Engineer: The binder covers a surface of strands, loops and a short helix on a YjdM C-terminal domain-containing protein from Pseudomonadota.

Target: MSNQDDDYVYDQATGEWRPASEMAATDASALEVRDASGTLLADGDAVVLIKDLKVKGAGQTLKQGTVIKTIRLTDNPEEIDCRHDAIKGLVLRTEFVRKR

Starting minibinder, 88 residues: SNFSEAALDVAERKGAEYFRENPQAYEAFMRQLRSVLERAEEDPRVRRAVERIRERLKGPEISPREMREITRELREIRDEFRAEPENQ

Co-folded model of the target and the binder:
Amino acid sequence: MSNQDDDYVYDQATGEWRPASEMAATDASALEVRDASGTLLADGDAVVLIKDLKVKGAGQTLKQGTVIKTIRLTDNPEEIDCRHDAIKGLVLRTEFVRKR
Amino acid sequence: SNFSEAALDVAERKGAEYFRENPQAYEAFMRQLRSVLERAEEDPRVRRAVERIRERLKGPEISPREMREITRELREIRDEFRAEPENQ
């Protein structure tokens, strides 16, 4: 049985259950989400695409220079969730955006 | 909105029961589902996938294997809406 000192939590990046102590330390100290230029990103920031990107599930291409008005950080520091007028649930890799 | 509320209601009941001793896992599961539901509002294919997931959650019991399959499917749906560079 699990000890009271360690509960398991779901690690979204790996798809595995890991001890909470390991996840908490990793998430709190290592989760710095940065744009392509190294600028820190936060929930609610606006970003701009720095290249053309295709969204397979939506069958659409987003042009370089498209502004995403509101982002939401995830547990994966390389990806952000986005609200976009035409594409709900859009996911962007941070290497392809710059903070506006 | 009614669709998203119905799916969330089932997931809240079954997720709370399944993860009752692990509230952090419950929260992670619900965050993933909410992300997919945003896509389901506009995409009938995603909506149908969520409906299938909801029916699996409504069953009398959920095995650990079934829960892993559900979370994998949610992640796969998320991946379809990741923007990628146009190829070479």
């Amino acid at each position: 049985m699990s000890n009271q000192d360690d509960d398991y939590v779901y690690d979204q990046a790996t798809g595995e259950w890991r001890p909470a102590s390991e996840m908490a330390a990793t998430d709190a100290s290592a989760l710095e989400v940065r744009d392509a230029s190294g600028t820190l990103l936060a929930d609610g920031d606006a970003v701009v695409l720095i290249k053309d990107l295709k969204v397979k599930g939506a069958g659409q291409t987003l042009k370089q220079g498209t502004v995403i008005k509101t982002i939401r950080l995830t547990d994966n520091p390389e990806e952000i969730d986005c609200r976009h007028d035409a594409i709900k649930g859009l996911v962007l890799r941070t290497e392809f955006v710059r903070k506006r | 909105s009614n669709f998203s509320e119905a799916a969330l209601d089932v997931a809240e009941r079954k997720g709370a029961e399944y993860f009752r001793e692990n509230p952090q896992a419950y929260e992670a599961f619900m965050r993933q589902l909410r992300s997919v539901l945003e896509r389901a509002e506009e995409d009938p294919r995603v909506r149908r996938a969520v409906e299938r997931i909801r029916e699996r959650l409504k069953g009398p019991e959920i095995s650990p294997r079934e829960m892993r399959e559900i979370t994998r499917e949610l992640r796969e749906i998320r991946d379809e809406f990741r923007a990628e560079p146009e190829n070479q």

What holds them together?

Analyst: The binder's second helix faces target R72, D75 and K88. Its fourth helix and tail pair with the backbone of target K54, G57 and V91. All structures and binding effects here are computed, not measured.

Engineer: What do the binder replacements Q24H and R75F do?

Analyst: Predicted affinity is higher. H24 reaches target D6 and Y8, where glutamine had no stable contact. F75 trades a hydrogen bond to target Y10 for packing against Y10 and W17, and binder N22, A25 and A28 also engage this region. Added aromatic contact may explain the gain. This mutant becomes the working design.

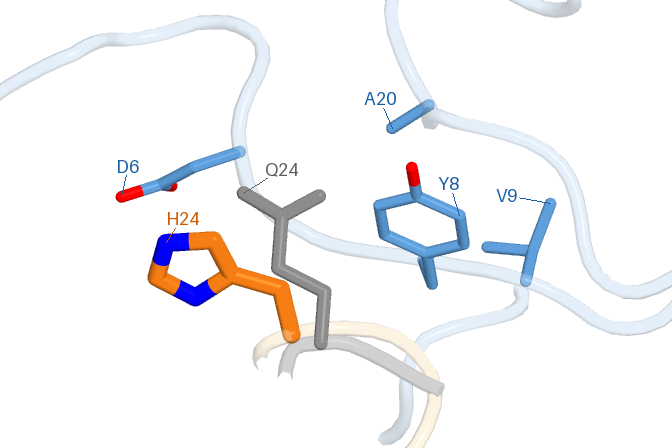
Q24H beside target D6, Y8, V9 and A20, with the old side chain gray, the new one orange and target residues blue. Each close-up shows one of several predicted models, with close polar atoms joined by dashes; the description keeps to bonds found in a majority of the models.

Engineer: And F29W, E80D and A83V?

Analyst: They are strongly disfavored by the calculation, which finds no reliable binding mode. Binder F29 lay against target W17, while E80 and A83 made backbone hydrogen bonds to target G57 and V91. Branched valine might crowd that pairing, but the replacements cannot be separated.

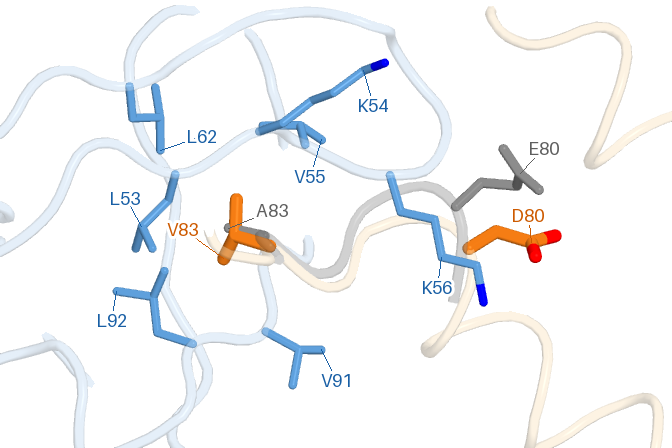
A83V and E80D near target L53 to K56 and V91.

Engineer: What about N22R, R39M and D43Y?

Analyst: The modelled interface improves greatly, and all three carry forward. M39 keeps arginine's contact with target K88 and adds G89, plausibly relieving repulsion beside the lysine. Y43 meets target A58, where aspartate had no partner. R22 gives up a hydrogen bond to target Y8 and touches A20. Binder R31 also leaves target D75 for R72 and the L73 backbone.

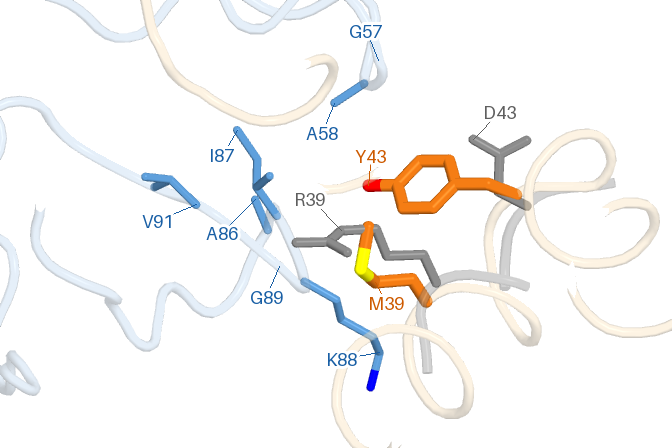
R39M and D43Y near target G57, A58, K88 and G89.

Engineer: How do A7E, H24K and E86Y fare?

Analyst: They are predicted to strengthen binding. E86 touched target K54 and hydrogen-bonded to T61; the broader tyrosine lies across D52, L53, K54 and T61. That seems the likeliest cause, since binder position 7 stays clear of the target and position 24 still only grazes target D75. This is now the working design.

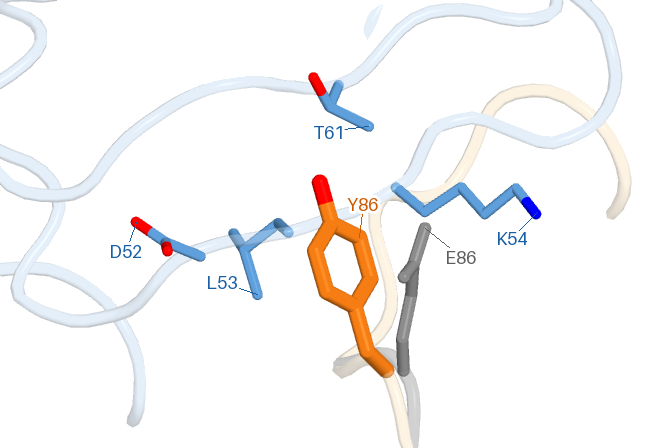
E86Y with target D52, L53, K54 and T61.

Engineer: Suppose we make K24Q and Y43H.

Analyst: Predicted affinity is lower. Q24 loses lysine's faint contact with target D75. H43 still meets target A58, though a smaller, more polar ring may suit it less. Binder R31 also loses its bonds to target L73 and D81, which neither replacement directly explains.

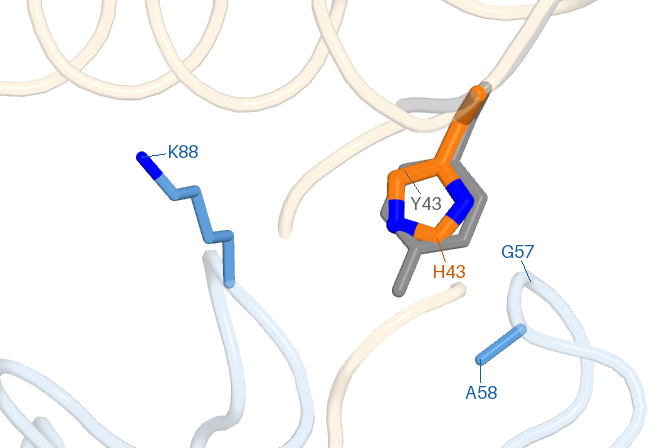
Y43H near target G57, A58 and K88.

Engineer: And E41D with Y43A?

Analyst: That pair is expected to hurt. D41 loses glutamate's salt bridge to target K88, and A43 no longer reaches target A58. Both side chains are probably too short.

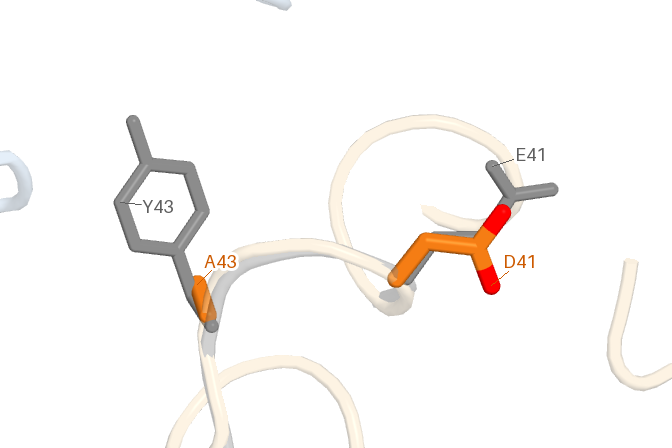
Y43A and E41D, with no target residue close enough to draw.

Engineer: What happens with M39F, Y43T and E84D?

Analyst: The modelled interface deteriorates sharply, and the binder shifts. F39 keeps target G89 but loses K88, while T43 leaves A58 and just brushes G57. Binder R31 and E41 lose salt bridges too. D84 preserves the backbone bond to target K54 and the salt bridge to R93, so suspicion falls on the other two.

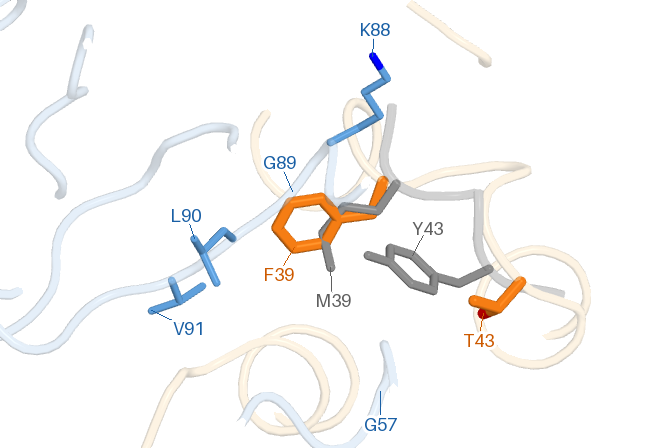
M39F and Y43T near target G57, K88, G89 and V91.

Engineer: How about E38D and R78A?

Analyst: Predicted affinity is much lower. R78 formed salt bridges with target E79 and D81 and rested against V91; alanine does none of this. D38 gains a salt bridge to target K88, which glutamate hardly reached, so losing arginine is the likelier cause.

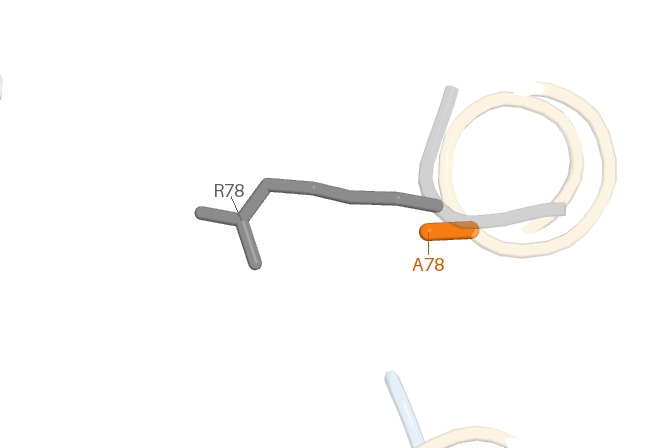
R78A, with no target residue near enough to show.

Engineer: What do R31M and F81I give?

Analyst: They are predicted to weaken binding greatly, leaving no trustworthy pose. Binder R31 bonded to target D81 and the L73 backbone, which methionine's side chain cannot do. Binder F81 nestled against target V55, G57 and A58, with its backbone bonded to V91. Branched isoleucine may fit there less well than a flat ring.

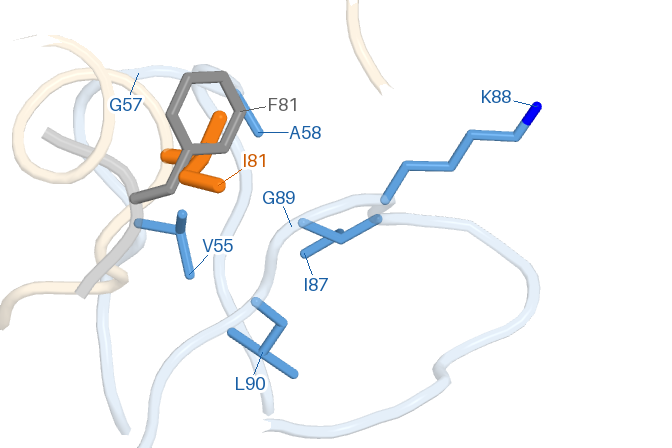
F81I among target V55, G57, A58 and I87 to L90.

Engineer: And R22H, M39R and Y86E?

Analyst: The calculation strongly disfavors them, and the pose moves. E86 retains only target K54 from tyrosine's broad footprint. R39 hydrogen-bonds to the target G89 backbone but loses K88, and binder R31 returns to target D75. H22 reaches target D7 and Y8, where arginine had no lasting contact by now, but this does not compensate.

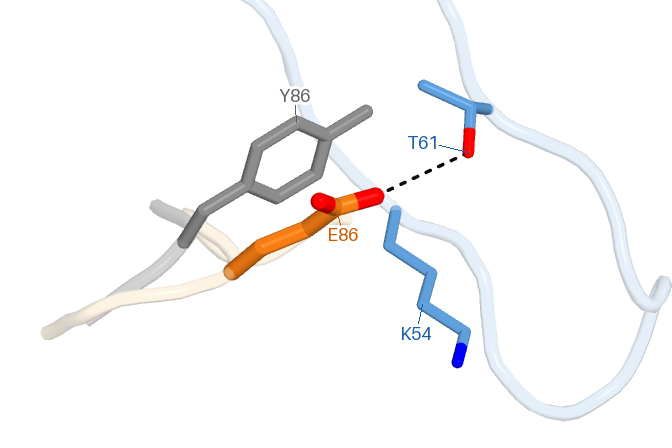
Y86E beside target K54 and T61.

Engineer: What about Y43R with F81I?

Analyst: This is expected to hurt badly, and the binder cannot be placed with confidence. Both rings that met target A58 are gone. F81I appears in two mutants with this result, which implicates it without isolating it.

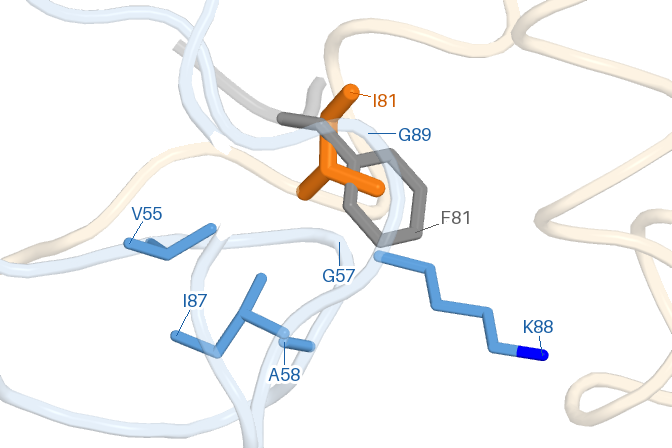
F81I near target V55, G57, A58 and I87 to G89.

Engineer: How do E80D, E84Y and P85S do?

Analyst: Predicted affinity falls steeply, with no dependable model of the complex. Tyrosine cannot reproduce E84's salt bridge to target R93. Serine lacks the rigid, nonpolar ring that P85 set against target K51, L53 and F96. E80D, whose position bonded to the target G57 backbone, also appeared in an earlier mutant with no clear pose, so it may contribute.

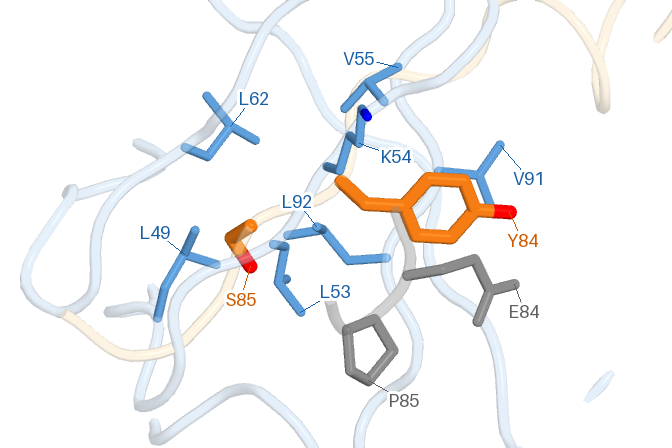
P85S and E84Y near target L53, K54, V55 and V91.

Engineer: Suppose M39R and F75R restore those starting residues.

Analyst: The modelled interface deteriorates. Position 75 has no persistent contact here with either residue, which points toward position 39. R39 again bonds to target G89 and loses K88, the binder shifts, and its R31 swaps target L73 and D81 for D75. Methionine seems to support the preferred orientation.

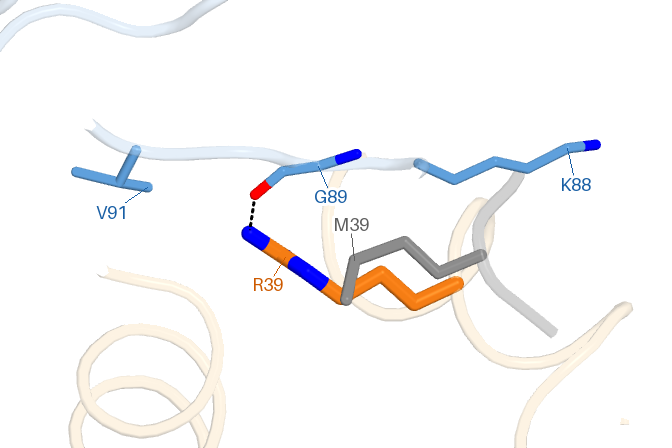
M39R with target K88, G89 and V91.

Engineer: And K24E with R31P?

Analyst: They are predicted to weaken binding. P31 loses arginine's contacts with target R72, L73 and D81, and proline may disturb the helix. E24 drops the faint contact with target D75, perhaps through charge repulsion.

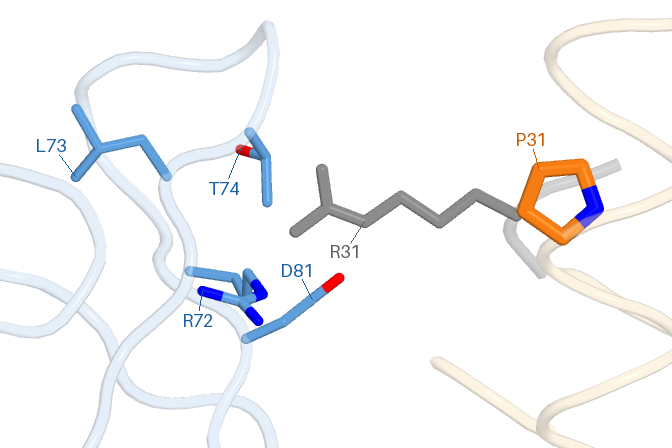
R31P near target R72, L73, T74 and D81.

Engineer: What comes of R31L and R78L?

Analyst: Predicted affinity is far lower. Neither leucine holds a contact, so the arginines' salt bridges to target E79 and D81 vanish. The binder moves, and its R82 and E84 lose hold of target R93. Nonpolar bulk apparently cannot replace charge at this acidic patch.

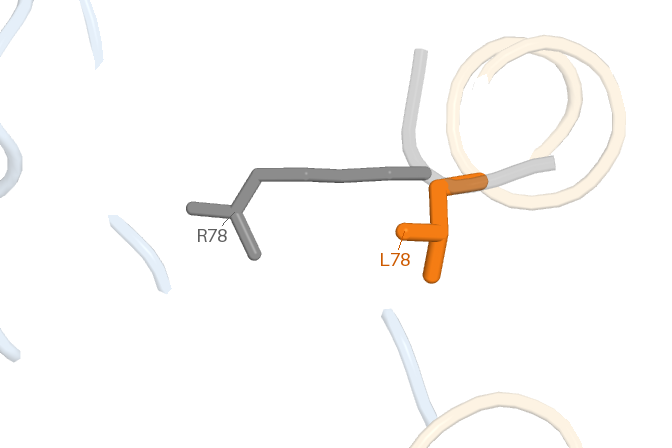
R78L, with no target residue close enough to appear.

Engineer: And R31L, M39I and R82V?

Analyst: This mutant is heavily disfavored by the calculation. L31 touches target T74 but loses arginine's polar bonds. I39 keeps G89 without K88, and V82 stays against target V91 and R93 but forfeits the salt bridge to E79. Binder E41 also releases target K88. Lost charge pairing is a plausible cause.

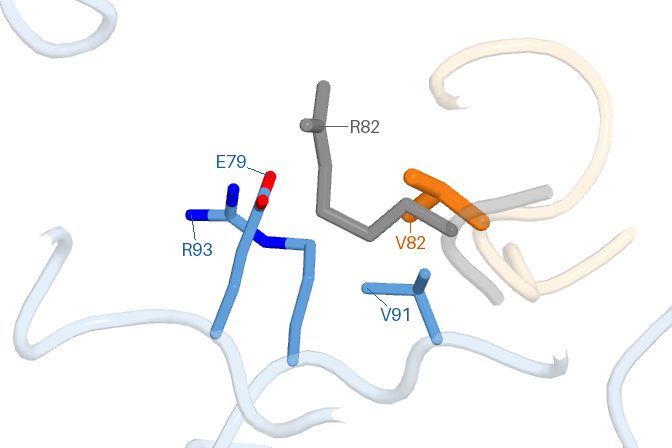
R82V with target E79, V91 and R93.

Engineer: Which design comes out best?

Analyst: The working design from the fourth mutant. Relative to the start it carries A7E, N22R, Q24K, R39M, D43Y, R75F and E86Y, with much higher predicted affinity and a confidently modelled interface.

Its sequence: SNFSEAELDVAERKGAEYFRERPKAYEAFMRQLRSVLEMAEEYPRVRRAVERIRERLKGPEISPREMREITRELFEIRDEFRAEPYNQ

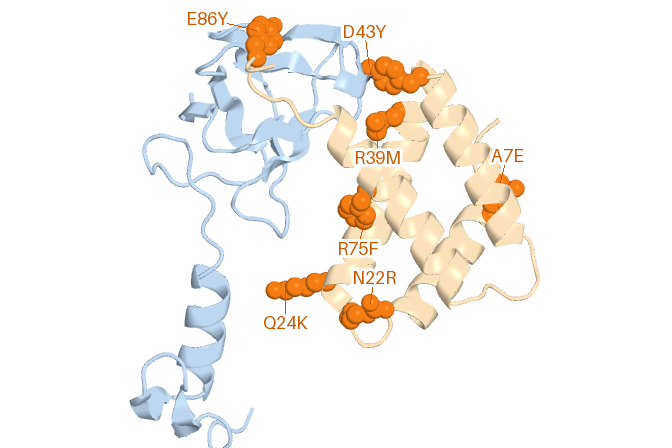
The final complex, with the target pale blue, the binder pale orange and side chains that differ from the start as orange spheres.

Engineer: So what does this target want from a binder?

Analyst: Every mutant combines replacements, so single-position preferences are inferences. The predictions favor arginines at binder positions 31, 78 and 82, facing target E79 and D81, and acidic residues at 41 and 84, facing target K88 and R93. They favor flexible, uncharged methionine at 39, the rings of Y43 and F81 around target A58, and Y86 across the target strand bearing L53 and K54. Binder E80, A83 and P85 are best kept, preserving the tail's backbone pairing and fit.

They disfavor nonpolar substitutes for those arginines, shorter side chains at 41 and 43, arginine or a rigid or branched residue at 39, and branching at 81 or 83.